# Reading a nanobody interface on a dehydratase

A glutamate at the end of a helix stands out on this face of the target, a beta-hydroxyacyl-ACP dehydratase from a Planctomycetota bacterium. Two leucines precede it, and a glycine and a tyrosine begin the loop that follows.

Target sequence: MPRALVDLSSLDLSQDVLPIETVRAHLPHRHEFQMIDGVCHLDLEAGSIVSYKDWDPEPWWARGHIPGRPLMPGVLQCEGAAQTATLLLKLLEGYAPEQFVGLGGLENTRFRGQVTPPCRVHFVSTVGKKSGNRMARYPAQAYCGGKLVMDMELLGVLL

Starting nanobody: EVQLQASGGGFVQPGGSLRLSCAASGAPKYAIVRGWFRQAPGKEREFVSAIAGVLIVRHYYADSVKGRFTISRDNSKNTVYLQMNSLRAEDTATYYCAWFIPGINEPEYPYWGQGTQVTVSS

Numbering runs sequentially along each chain, without an antibody scheme. All structures and binding outcomes here are computational estimates, and none has been measured.

The binder's CDR2 initially hydrogen-bonds to that glutamate, the target's Glu93, through the backbone of Val54, Leu55 and Ile56, while Arg58 adds a salt bridge. CDR1 meets the target's Val17, Leu42, Leu44 and Leu92, and CDR3 reaches its Pro19, Thr22, Gly94 and Tyr95. Every mutation is in the binder, and each mutant is compared with its parent, the best design so far.

## Mutant 1

Problem: Do A52E, P102G and G103A push affinity up or down?

Solution: Down, and far down, in the prediction. The parent's Pro102 rests on the target's Gly94 and Tyr95, while Ala52 grazes Glu93 and Gly94, and Gly103 grazes Pro97. The mutant cannot be placed reliably, so its contacts are unknown. A new carboxylate near Glu93 may be repelled, and both CDR3 changes could alter the loop's shape. The parent stays.

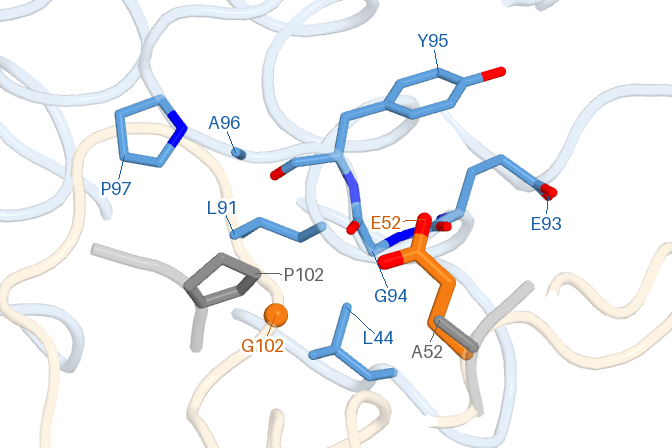
P102G and A52E overlaid on the parent's pose, with old side chains gray, new ones orange and target residues, including Glu93, Gly94 and Tyr95, blue. Dashes in these pictures mark polar contacts in a single prediction; only those that persist from model to model count as bonds in the text.

## Mutant 2

Problem: Classify binding after Y30V, A52R and Y109I as increased, decreased or unchanged.

Solution: Decreased, by prediction, so none is kept. The binder's Tyr30 covers the target's Val17 and Leu42, and Tyr109 lies against Pro19. With no dependable pose, we can only infer that shorter side chains lose this reach, or that arginine is too bulky at position 52.

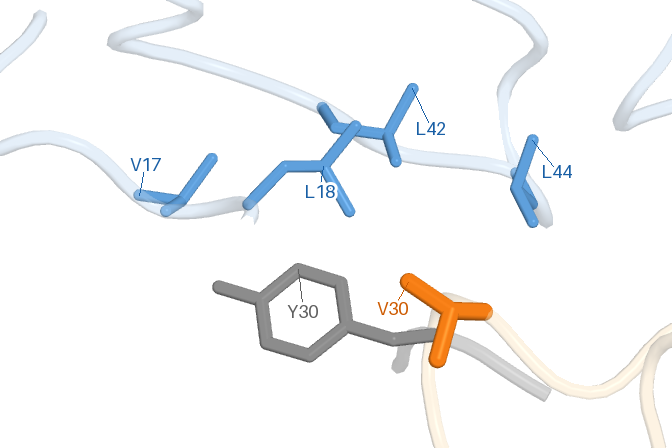
Y30V beside the target's Val17, Leu42 and Leu44.

## Mutant 3

Problem: What consequence do I32F and G103D have for binding?

Solution: Predicted binding becomes much weaker, and the parent stands. Its Ile32 sits against the target's Leu44 and Leu92. Phenylalanine is also hydrophobic but may be too large there, and aspartate brings charge and reduced flexibility near the target's Pro97. The mutant's placement is too uncertain to separate these ideas.

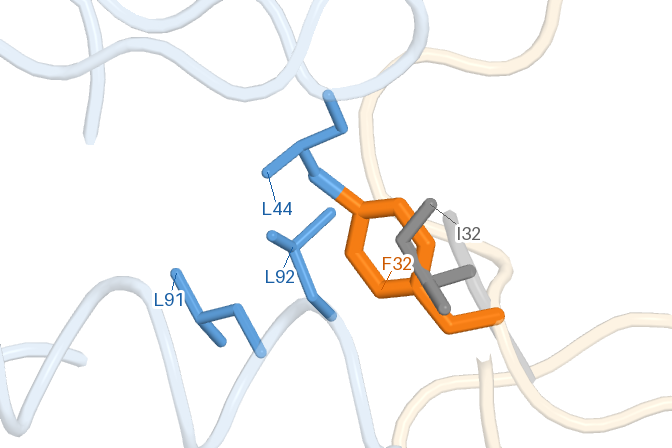
I32F with the target's Leu44, Leu91 and Leu92.

## Mutant 4

Problem: Should we worry that Y30R, G53E and I101F might wreck binding?

Solution: Yes, binding is predicted to worsen sharply, and all three are dropped. The parent's Gly53 skims the target's Leu92 and Glu93, and Ile101 skims Leu18, His26 and Leu91. No trustworthy pose emerges. A light contact need not mean spare room, so both larger residues may crowd the site, while Arg30 brings charge to a hydrophobic patch.

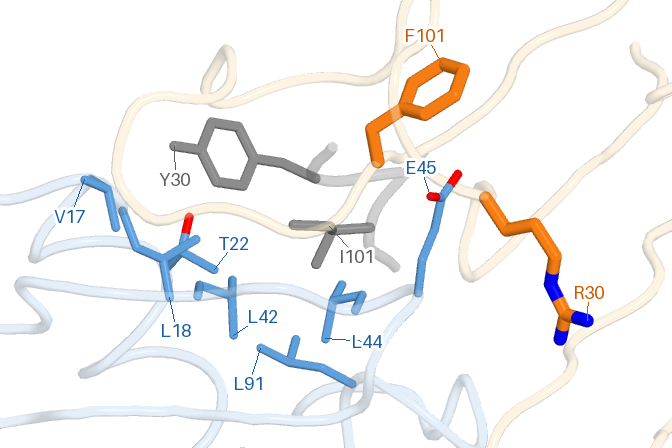
Y30R and I101F overlaid on the parent's pose, near the target's Val17, Leu18, Leu42 and Leu91.

## Mutant 5

Problem: Indicate whether combining K29R, I32Y and I104G raises, lowers or preserves binding.

Solution: It lowers predicted binding, leaving the parent in place. The binder's Lys29 only brushes the target's Leu42 and Leu44, and arginine keeps its charge. Glycine removes the Ile104 side chain that meets the target's Thr22. Another aromatic ring at position 32 may crowd the leucines, but the modelled complex is too uncertain to say.

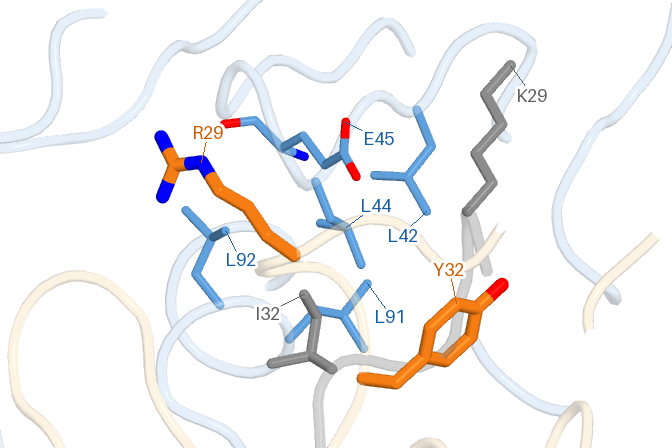
K29R and I32Y overlaid on the parent's pose, by the target's Leu44, Glu45 and Leu92.

## Mutant 6

Problem: Would a mutant with G53H, V54L and E106R bind better or worse than the parent?

Solution: Far worse, according to the model, and it is discarded. The binder's Glu106 lies near the target's Glu21, so reversing its charge looks helpful. However, Val54 touches the target's Leu92 and hydrogen-bonds to Glu93, and enlarging both it and Gly53 may displace that backbone. There is no reliable pose to check.

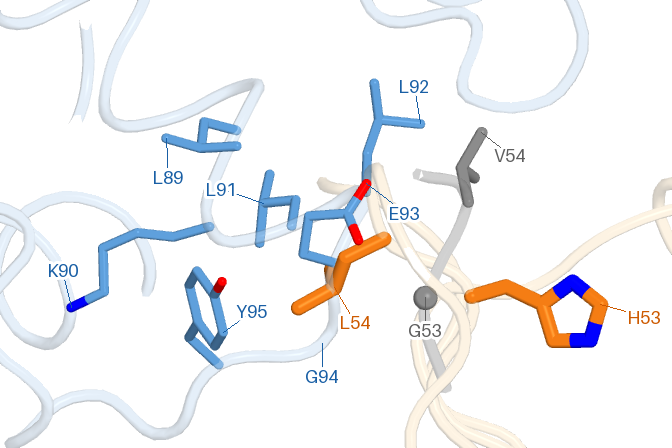
V54L and G53H overlaid on the parent's pose, around the target's Leu92, Glu93 and Gly94.

## Mutant 7

Problem: Which way do Y30D, L55A and E106D move affinity?

Solution: Steeply down, in the calculation, so the parent remains. Its Leu55 both leans on the target's Glu93 and hydrogen-bonds to it. Alanine could keep the backbone bond but offers less surface. Asp30 puts charge by the target's Val17 and Leu42, and Asp106 keeps an acid near Glu21. Each is only a possible cost, as the mutant's position is unresolved.

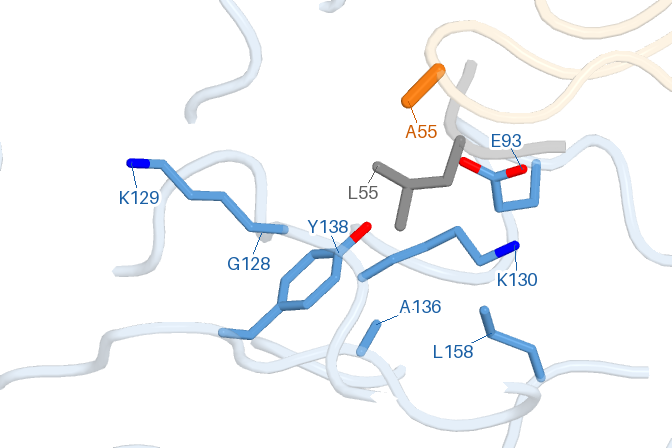
L55A overlaid on the parent's pose, with the target's Glu93, Lys129 and Lys130.

## Mutant 8

Problem: Is binding increased, decreased or unchanged by A52S and G53S?

Solution: Predicted binding is greatly decreased, and neither is kept. Both binder positions lightly touch the target around Glu93, and even these small substitutions leave no convincing pose. Such slight contacts do not explain the drop, though the CDR2 turn may need glycine's conformational freedom.

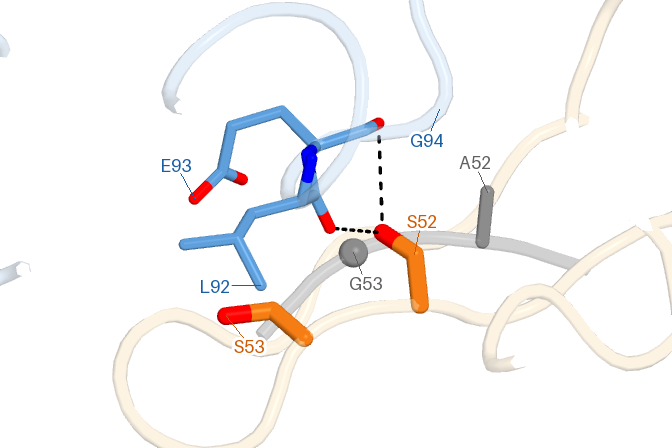
A52S and G53S next to the target's Leu92, Glu93 and Gly94.

## Mutant 9

Problem: What do Y30F, I101L and P102Y do to binding?

Solution: Binding is expected to weaken, so the parent continues. Position 30 loses only a hydroxyl, and position 101 becomes an isomer. The largest change replaces the proline on the target's Gly94 and Tyr95 with tyrosine. The mutant is not docked with confidence, and the old contacts identify no culprit.

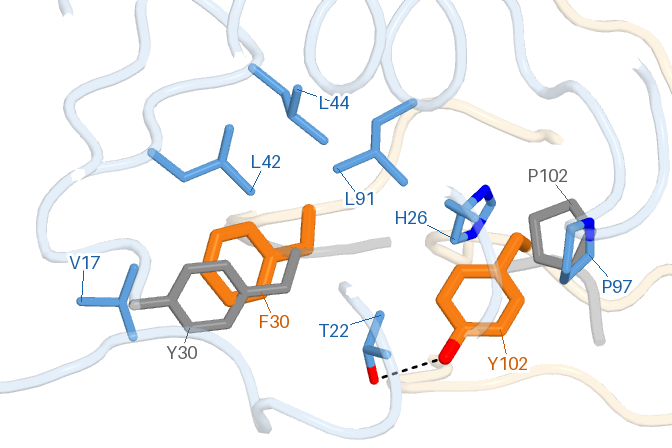
P102Y and Y30F among the target's Val17, His26, Leu42 and Pro97.

## Mutant 10

Problem: Are G53M and I104L cause for concern about binding?

Solution: Yes, a large loss is predicted, and both are set aside. Leucine preserves hydrophobic character by the target's Thr22, whereas methionine adds a long side chain by Leu92 and Glu93. No pose is dependable, but large losses now accompany acidic, aromatic, small polar and hydrophobic replacements of Gly53, suggesting that glycine itself matters.

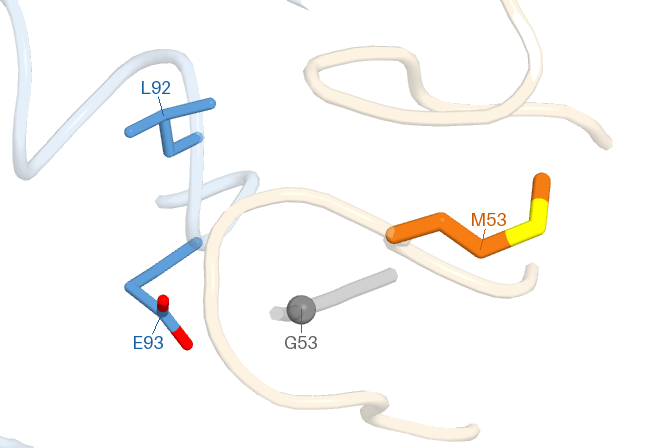
G53M overlaid on the parent's pose, beside the target's Leu92 and Glu93.

## Mutant 11

Problem: Do K29M, I32W and P102I raise, lower or preserve binding?

Solution: They lower it greatly in the model, and the parent holds. Methionine removes a charge at the interface edge, and isoleucine replaces the proline ring against the target's Gly94 and Tyr95. Tryptophan may overfill the space by the target's Leu44 and Leu92, as suspected for the other aromatics, though the binding geometry is undetermined.

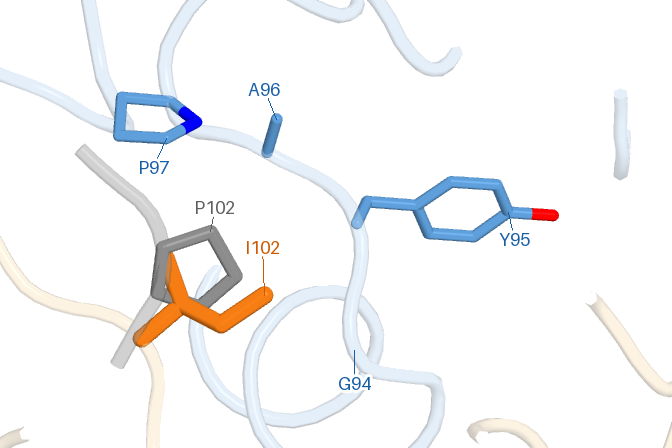
P102I facing the target's Gly94, Tyr95, Ala96 and Pro97.

## Mutant 12

Problem: Would the P102Y, I104G and E108L mutant bind better or worse than the parent?

Solution: Better, by prediction, and it becomes the parent. Tyr102 keeps proline's contacts with the target's Gly94 and Tyr95, extends to Ala96 and Pro97, and hydrogen-bonds through its backbone to His26. Gly104 gives up Thr22 and just brushes the target's Ala25 and Pro97. Leu108 lies on the target's Pro19 and Thr22, where glutamate had no steady contact.

Elsewhere, the binder's Tyr30 trades the target's Val17 for Leu44, Ala52 settles on Gly94, and Ile56 reaches Arg134. Val54 loses Leu92, and Tyr109 loses Pro19. P102Y and I104G each appeared in an unsuccessful mutant, so context matters: perhaps glycine lets CDR3 accommodate the tyrosine while leucine supplies hydrophobic contact.

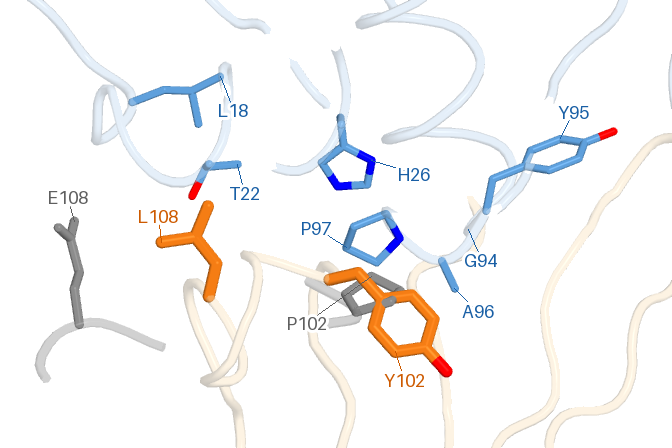
P102Y and E108L with the target's Thr22, His26 and Gly94 to Pro97.

## Mutant 13

Problem: Do I32P and R58M send affinity up or down?

Solution: Up, in the prediction, and both carry forward. The binder's Ile32 has no steady contact in this parent, whereas Pro32 rests on the target's Glu93 and Gly94 and may stiffen CDR1. Met58 retains contact with the target's Tyr95 but gives up arginine's packing against Glu93 and hydrogen bond to its backbone.

The binder's Tyr30 gains a hydrogen bond to the backbone of the target's Leu92, while Tyr60 loses its bonds to Gly94 and Gln99. A closer CDR1 fit may outweigh those losses, but neither mutation is tested alone.

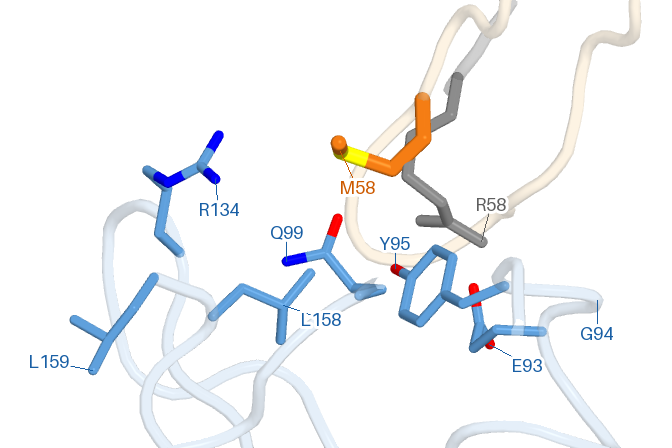
R58M near the target's Glu93, Tyr95 and Gln99.

## Mutant 14

Problem: Classify the effect of Y30W and G103D on binding as increased, decreased or unchanged.

Solution: Strongly decreased, as computed, so the parent stays. Its Tyr30 touches the target's Leu44 and Leu92 and hydrogen-bonds to the Leu92 backbone using a hydroxyl that tryptophan lacks. The Gly103 backbone now bonds to the target's Thr22, and aspartate may distort that arrangement. No credible pose confirms this, but G103D also accompanies the large loss in mutant 3.

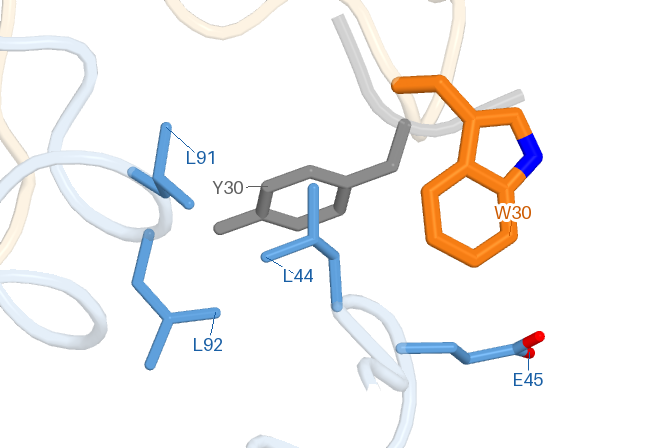
Y30W beside the target's Leu44, Leu91 and Leu92.

## Mutant 15

Problem: What follows for binding from K29R, Y30N and V33A?

Solution: Predicted binding becomes stronger, and all three are kept. Lys29 has no steady contact in the parent, but Arg29 lies against the target's Glu45 and forms a salt bridge. Asn30 keeps the target's Leu44 while releasing Leu92, and Ala33 touches Gly94 as valine did. The binder's Tyr60 regains its hydrogen bond to the target's Gln99. The salt bridge plausibly helps, although K29R also appears in the weaker mutant 5 and may depend on its neighbors.

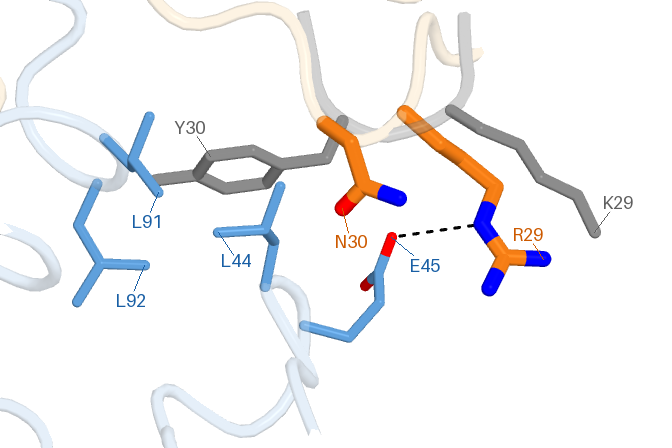
Y30N and K29R with the target's Leu44, Glu45 and Leu92.

## The best design

Mutant 15 is the best overall, with a confidently modelled interface and far better predicted binding than the start. It carries K29R, Y30N, I32P, V33A, R58M, P102Y, I104G and E108L.

Final nanobody: EVQLQASGGGFVQPGGSLRLSCAASGAPRNAPARGWFRQAPGKEREFVSAIAGVLIVMHYYADSVKGRFTISRDNSKNTVYLQMNSLRAEDTATYYCAWFIYGGNEPLYPYWGQGTQVTVSS

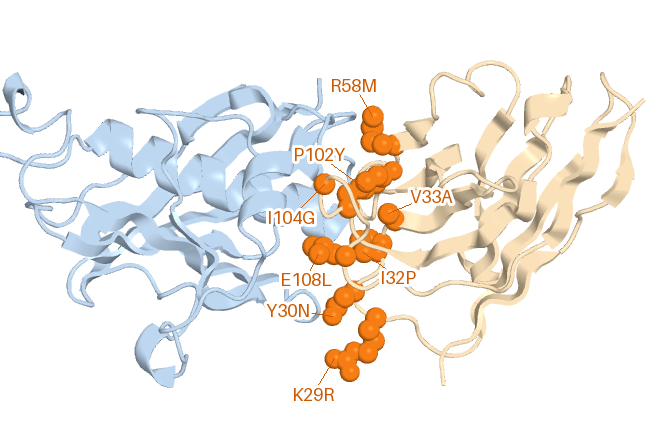
The whole final complex, with the target pale blue, the binder pale orange and side chains that differ from the start as orange spheres.

## What this target wants

The predictions favor a binder that holds the target's Glu93 with backbone hydrogen bonds from positions 53 to 56. Glycine at 53 seems to suit this turn, while hydrophobic Leu55 and Ile56 spread over the target's Lys129, Lys130, Arg134, Met135 and Leu158.

Around the target's Gly94, they favor compact binder residues: Pro32, Ala33 and Ala52. The target's stretch from Tyr95 to Gln99 takes larger, uncharged ones: Met58, Tyr60 and Tyr102. CDR3 adds backbone bonds from Tyr102 to the target's His26 and from Gly103 to Thr22, perhaps helped by flexible Gly104. Leu108 is retained but shows no steady final contact. At the edge, the binder's Asn30 and Ile101 meet the target's Leu44, and positively charged Arg29 pairs with Glu45.

The predictions disfavor mutants with aromatics at binder position 32, replacements for Ala52 or Gly53, or alanine or aspartate at 103. Every mutation is tested in company, so these preferences are inferences about combinations.